# Designing a minibinder against a bacterial phosphoesterase

The target is a bacterial phosphoesterase, or possibly one domain of it. The site spans several strands, the loops around them and a short stretch of helix.

Target sequence: MLNSRQQLSMFVPVQAAIELEQVRRIVDPVQSSLIPAHITLCREDELGDLPAIRSRLQSLHLPAISLSFAPAEIFYEHGLIMHCVAGEDAFLHLREFVLDSKDIRAQRPHLTLAHSRNPKAPNNSLEVAASLPTPLQLVFPSICLIEQSSNHPWRVLETYEFSDGA

Starting binder, 86 residues: MTEKEKELKQLLSQLESYHDDVIASLTQEGDTFIIKLVVLDPNTGKAKEATFTYKAEEITDPEKIVEKVEKKLKEYRKELEEERKR

In silico complex, binder last:
């Protein structure tokens, strides 16, 4: 069984995530129980040379990633997503650094509030998500290597801190 | 549900849980089983959907059925990635 996978993700800092997690617990309690609010940096199928990726992350000297997000919108039935409206260039450059290539999959940062594959929660609605400040400005201090086995919560294997650079 | 039908449901659930942006559900209407595959792309806001329909007596090899679903999943991902580039 292929029941284990790894990703690189950036978690919303706990203090910044209070309202966000309140919304996520309401609109998608299943996903909220599996992983805190985050931005996926690299998916499992991009991590083919993980030792090299980890080596580059050990020498990370980039500043923290700052992203702004538009109001939540519906994505496929009852899914709820916030699209990035600022900071995408820094996100792209980070992906190119981590993957050591400019020939990489196009990916925009996004913040998922509810996944449509999970059962629709009773109070899943755009109205609930509308309580979030918009544009939602978030600063991500680190990159985490995370792993999920089967349907268990994701666990953090390693954390790589951004720096202010000299 | 027969043992083969339970195995099919289990394999589809595993396929779904292995991917972030995939729905692979099994529903039953009478003696007909319907697999709905949805491949989602949050980068573009697009989704691709396919339906696979089987009568109960046709569910003899769940692994081969899931292989067909996986093939379509890979095809849709490739299409969505191409659409991101224009």
């Amino acid at each position: 069984m292929l029941n284990s996978r790894q990703q690189l993700s950036m978690f919303v800092p706990v203090q910044a995530a209070i309202e966000l997690e309140q919304v996520r617990r309401i609109v998608d309690p299943v996903q909220s129980s599996l992983i805190p609010a985050h931005i996926t940096l690299c998916r499992e199928d991009e991590l083919g040379d993980l030792p090299a990726i980890r080596s580059r992350l050990q020498s990370l000297h980039l500043p923290a990633i700052s992203l702004s997000f538009a109001p939540a919108e519906i994505f496929y039935e009852h899914g709820l997503i916030m699209h990035c409206v600022a900071g995408e260039d820094a996100f792209l450059h980070l992906r190119e650094f981590v993957l050591d290539s400019k020939d990489i999959r196009a990916q925009r940062p996004h913040l998922t509030l509810a996944h449509s594959r999970n059962p629709k929660a009773p109070n899943n609605s755009l109205e609930v998500a509308a309580s979030l400040p918009t544009p939602l400005q978030l600063v991500f201090p680190s990159i985490c290597l995370i792993e999920q086995s089967s349907n268990h919560p994701w666990r953090v294997l390693e954390t790589y801190e951004f720096s202010d650079g000299a | 549900m027969t043992e083969k039908e339970k195995e099919l449901k289990q394999l589809l659930s595993q396929l779904e849980s292995y991917h972030d942006d995939v729905i692979a559900s099994l529903t039953q209407e009478g003696d007909t089983f319907i697999i709905k595959l949805v491949v989602l792309d949050p980068n573009t806001g697009k989704a691709k959907e396919a339906t696979f329909t089987y009568k109960a007596e046709e569910i003899t090899d769940p692994e081969k059925i899931v292989e067909k679903v996986e093939k379509k999943l890979k095809e849709y991902r490739k299409e969505l990635e191409e659409e991101r580039k224009r």

On the target, the site includes the aromatics F75 and Y76, the arginines R5, R43, R105 and R117, and the acids E44, D45, E73 and E77. All structures and binding outcomes here come from computation, not experiment. Each round changes the binder and compares it with the best design so far.

## Round 1: D20F and K46E

With D20F and K46E, predicted affinity falls sharply, and the starting design stays. Loop residue D20 forms salt bridges with target R5 and R43 and a hydrogen bond to Q7, which phenylalanine cannot reproduce; K46 only grazes target F75. The variant has no reliable pose, so blaming D20F is an inference.

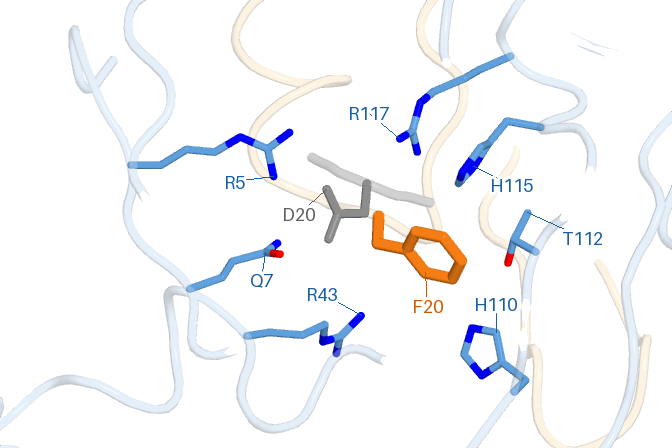
D20F beside target R5, Q7 and R43, with the old side chain gray, the new one orange and target residues blue. Each close-up shows one of several predicted models, with close polar atoms joined by dashes; the discussion ignores those that don't recur across predictions.

## Round 2: D21H and R84A

D21H and R84A leave predicted affinity about level and are dropped. Loop residue 21 trades its salt bridge with target R43 for faint contacts around H110 and H115. In helix 2, alanine loses the hydrogen bond to target A106 but removes a positive charge near R105. The pose shifts and binder E81 pairs with R43, perhaps compensating.

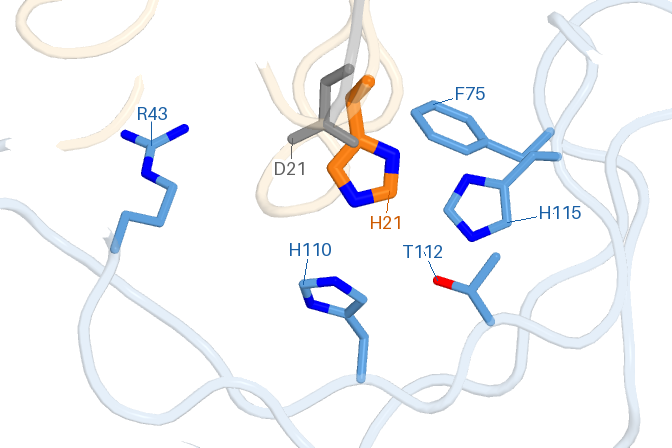
D21H with target R43, H110 and H115.

## Round 3: Y18N and H19F

Predicted affinity rises with Y18N and H19F, and both are carried forward. Y18, in helix 1, lies against target L2 and R5, whereas asparagine only brushes the surface. F19 keeps histidine's backbone hydrogen bond to target R117. The pose shifts, giving binder R77 a salt bridge to target D45, though also bringing it near R105. The gain may come from this repositioning.

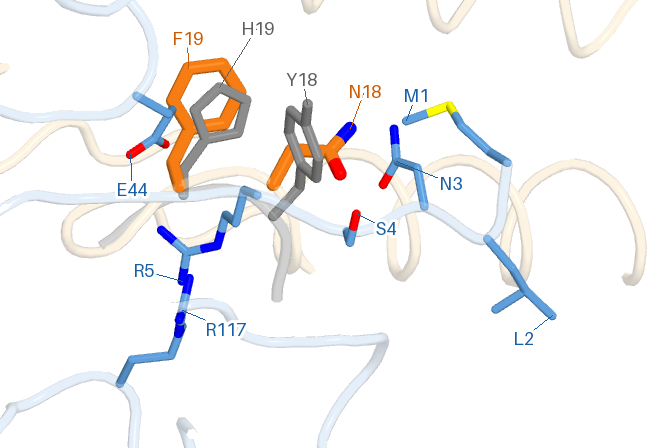
Y18N and H19F with target L2, R5 and R117.

## Round 4: F19D and D20Y

F19D with D20Y barely moves predicted affinity, so the round 3 design stays. Y20 gives up aspartate's salt bridges to rest against target H115, R117 and N118, and binder R77 loses target D45. However, D19 now pairs with target R43, suggesting that a neighboring acid can partly stand in for D20.

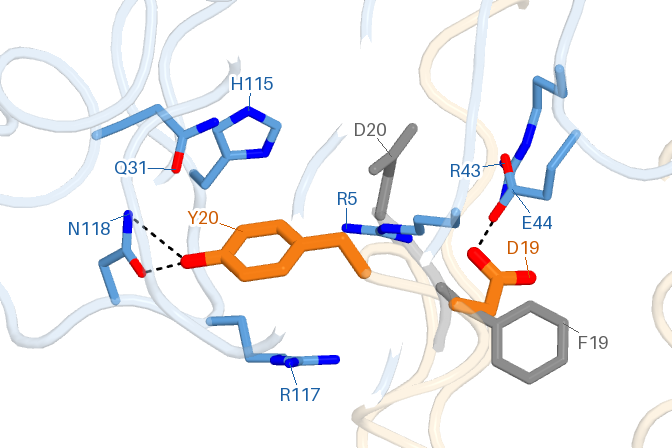
F19D and D20Y with target R43, R117 and N118.

## Round 5: N18Y and P42Y

N18Y and P42Y lower predicted affinity and are discarded. Y18 regains its contact with target R5. Loop residue 42, already against target F75 and H110, adds I81 and a hydrogen bond to H115. Those gains may cost more elsewhere: D20 loses target R43, and helix 2 loses packing against R105 and A106.

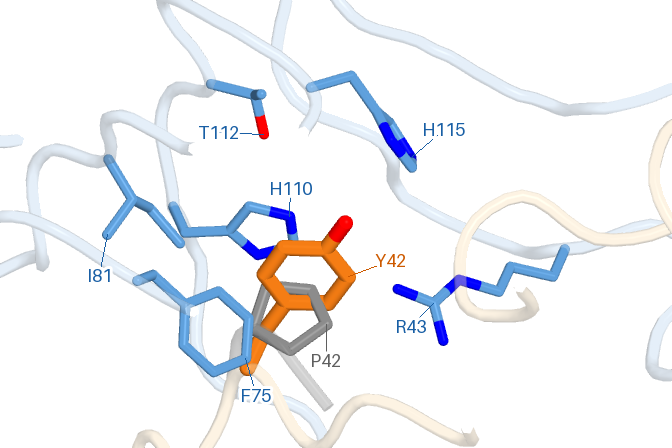
P42Y with target F75, I81, H110 and H115.

## Round 6: L40I and E81N

Predicted affinity drops steeply with L40I and E81N; neither is kept. On strand 2, isoleucine covers target F75 and Y76 as leucine does. In helix 2, the short, neutral N81 loses glutamate's packing and salt bridge with target R105. That is the more visible loss, but binder V22 also loses its backbone hydrogen bond to R117, and E49 its packing on Y76.

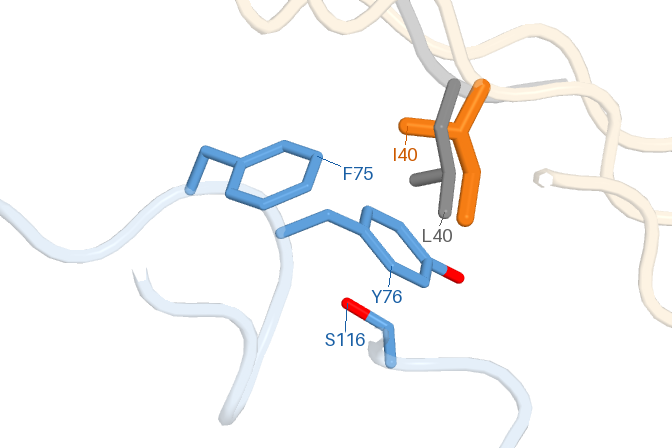
L40I with target F75 and Y76.

## Round 7: D20I and P42A

D20I and P42A bring a large fall in predicted affinity and are set aside. Isoleucine offers neither charge nor a hydrogen-bonding group to target R5, R43 and Q7. Alanine still touches target H110 but loses F75. Both loops give something up, so the cost cannot be assigned to one.

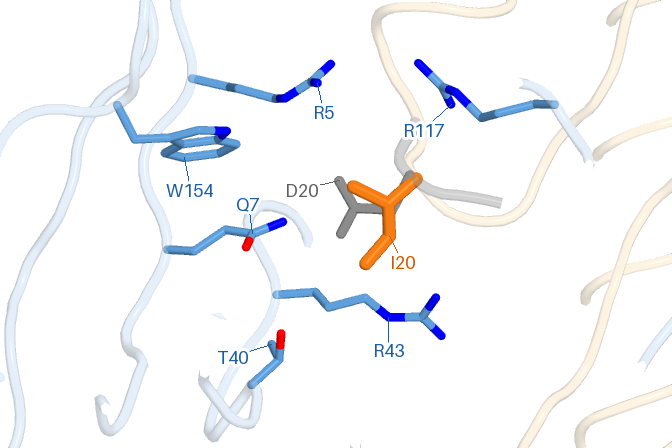
D20I with target R5, Q7 and R43.

## Round 8: G45K and E81Y

With G45K and E81Y, predicted affinity rises, making this the best design so far. G45, on strand 3, hardly reaches the target. Lysine lies along target F75 and H83 and forms a salt bridge with E73, using both its hydrocarbon stem and its charged tip. Y81 gives up a salt bridge but stays against target R105, whose flat guanidinium group suits an aromatic ring. Either change could contribute.

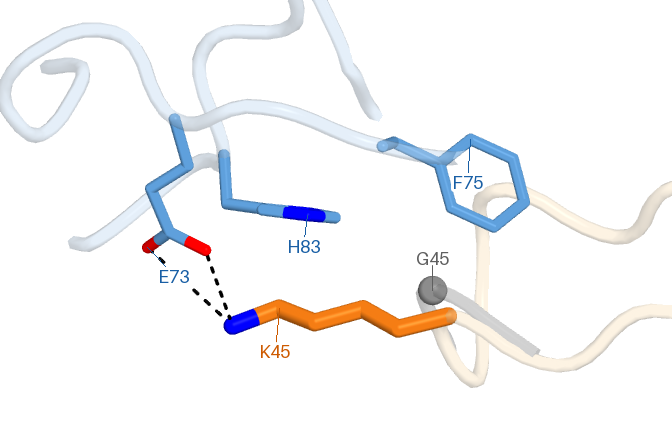
G45K with target E73, F75 and H83.

## Round 9: D20Q and Y81F

For D20Q and Y81F, predicted affinity falls a long way, and the round 8 design stays. Glutamine keeps the hydrogen bond to target Q7 but loses the salt bridges to R5 and R43, while F81 still rests on R105. The missing charge is the likelier cause, although tyrosine's hydroxyl goes too.

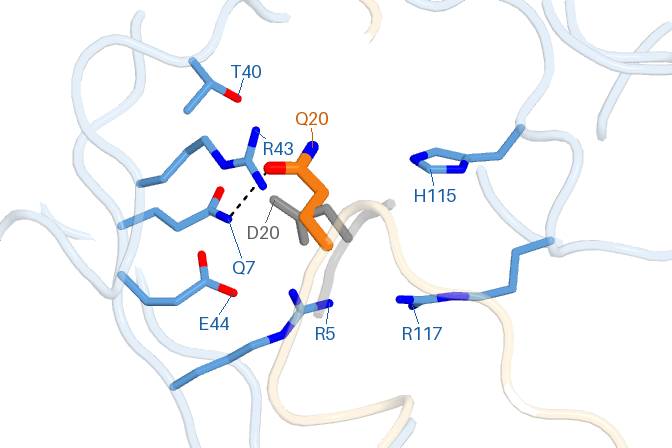
D20Q with target R5, Q7 and R43.

## Round 10: V38I and E49N

V38I and E49N send predicted affinity far down and are dropped. V38 on strand 2 and E49 on strand 3 both press against target Y76, and E49 also hydrogen-bonds to it. Isoleucine might crowd the ring and asparagine might fall short, but the modelled pose is too uncertain to tell.

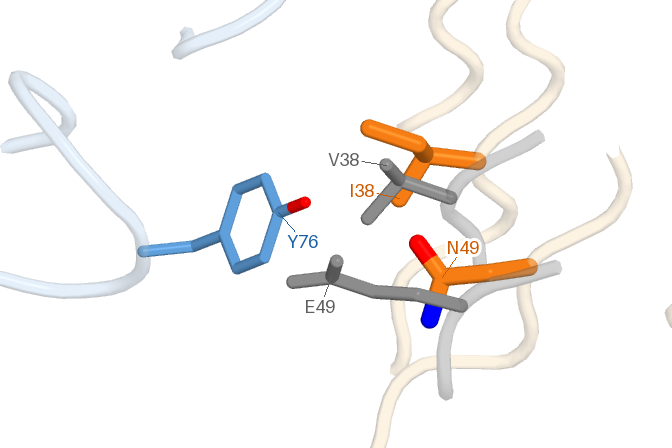
V38I and E49N with target Y76.

## Round 11: N18Y and Y81E

Predicted affinity falls heavily when N18Y and Y81E restore two starting residues, so neither is retained. The binder docks differently: Y18 moves to target F75, I81, H83 and H110, while E81 has no consistent partner. The new tyrosine contacts therefore belong to another arrangement and do not simply add to the old interface.

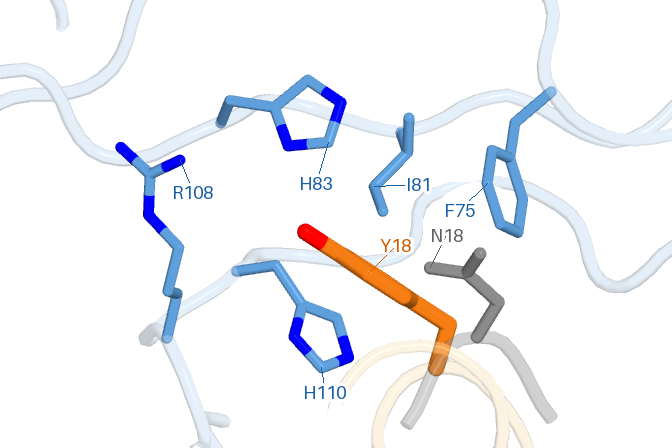
N18Y with target F75, I81, H83 and H110, the old binder laid onto the new pose.

## Round 12: K36Y and E49S

K36Y with E49S cuts predicted affinity sharply, and both are discarded. K36, on strand 2, hydrogen-bonds to target Y76 and pairs with E77. Tyrosine cannot supply that charge, and serine probably lacks E49's reach to Y76. No dependable pose emerges to check either idea.

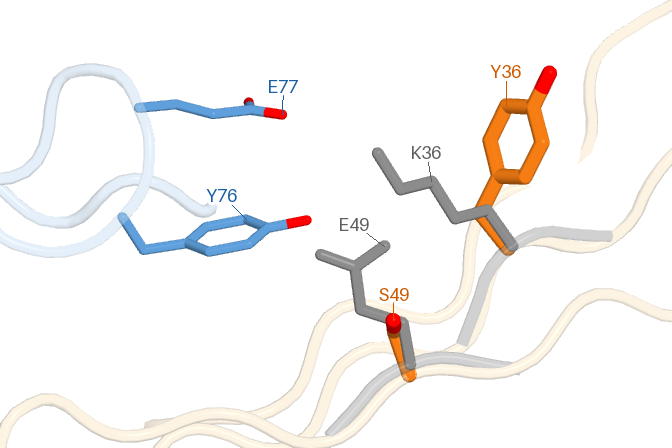
K36Y and E49S with target Y76 and E77, the variant laid onto the earlier design's pose.

## Round 13: A47Y and E49M

Predicted affinity is far lower with A47Y and E49M, which are not kept. Both strand 3 positions still touch target Y76, but methionine loses glutamate's hydrogen bond. D20 also loses target R43, and binder N43 loses R108. The missing polar contact, the added bulk at 47, or both may unsettle the fit.

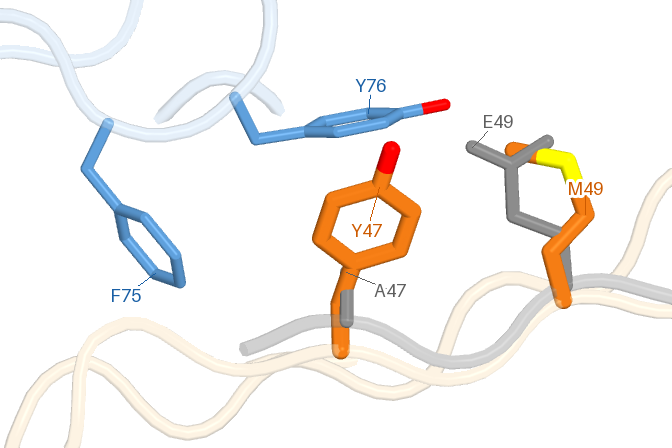
A47Y and E49M with target F75 and Y76.

## Round 14: N18D and Y81S

N18D and Y81S produce a steep fall in predicted affinity and are dropped. D18 sits as loosely as asparagine, forming no salt bridge with nearby target R5. Serine scarcely reaches R105, so losing the ring's packing is a plausible cause.

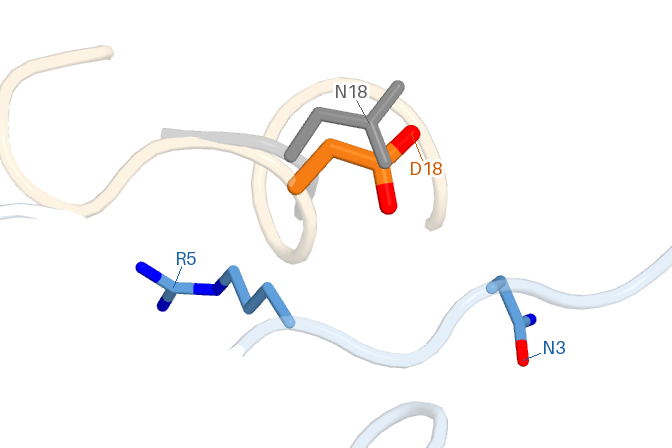
N18D with target N3 and R5.

## Round 15: D41V and K45R

With D41V and K45R, predicted affinity falls, leaving the round 8 design in place. Position 41, on strand 2, only skims target F75 either way. Arginine keeps the E73 salt bridge and adds a hydrogen bond to H83, but no longer lies against F75. Binder A47 also loses target Y76, so a poorer fit over the aromatics may be responsible.

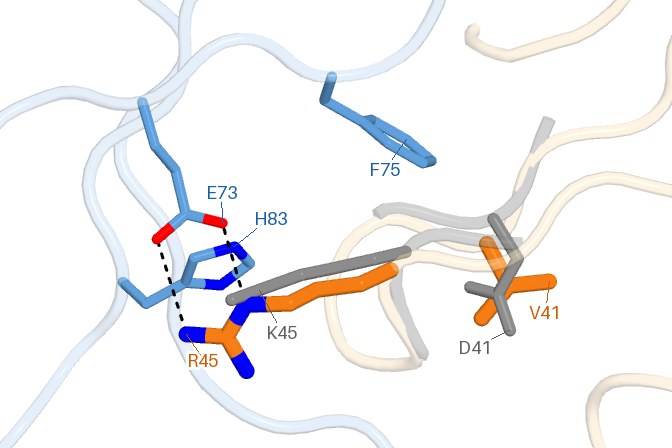
D41V and K45R with target E73, F75 and H83.

## The final design

The best design overall is that of round 8, carrying Y18N, H19F, G45K and E81Y. Its predicted affinity is far above the starting design's, and its interface is modelled with confidence.

Final sequence: MTEKEKELKQLLSQLESNFDDVIASLTQEGDTFIIKLVVLDPNTKKAKEATFTYKAEEITDPEKIVEKVEKKLKEYRKELYEERKR

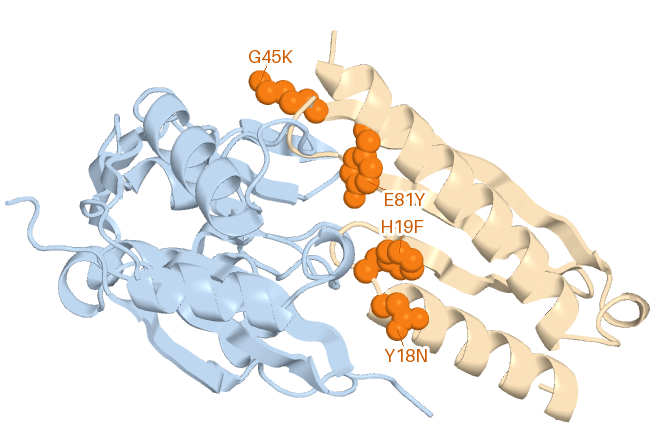
The final complex, with the target pale blue, the binder pale orange and side chains that differ from the start as orange spheres.

## What this target wants

Because changes came in pairs, preferences at single positions remain inferences. The predictions favor an acid at binder position 20, facing target R5 and R43. Neutral replacements fare badly, except when an acid at 19 takes over R43. Nearby, binder residues 16, 19 and 22 hold target R117 through backbone hydrogen bonds.

Over target F75 and Y76, the predictions favor the compact nonpolar residues V38, L40, P42 and A47, bordered by long, charged side chains: K36 reaching Y76 and E77, E49 hydrogen-bonding to Y76, and K45 lying across F75 to E73. At binder position 81 they favor a side chain large enough to rest on target R105, with tyrosine in the best design. Position 18 needs little contact, and asparagine serves there.

The changes to avoid, on these predictions, are stripping the charge from the loop around 20, replacing E49, shortening 81, and placing bulky rings at 36, 42 or 47. Added local contact can coincide with lower predicted affinity when contacts elsewhere give way.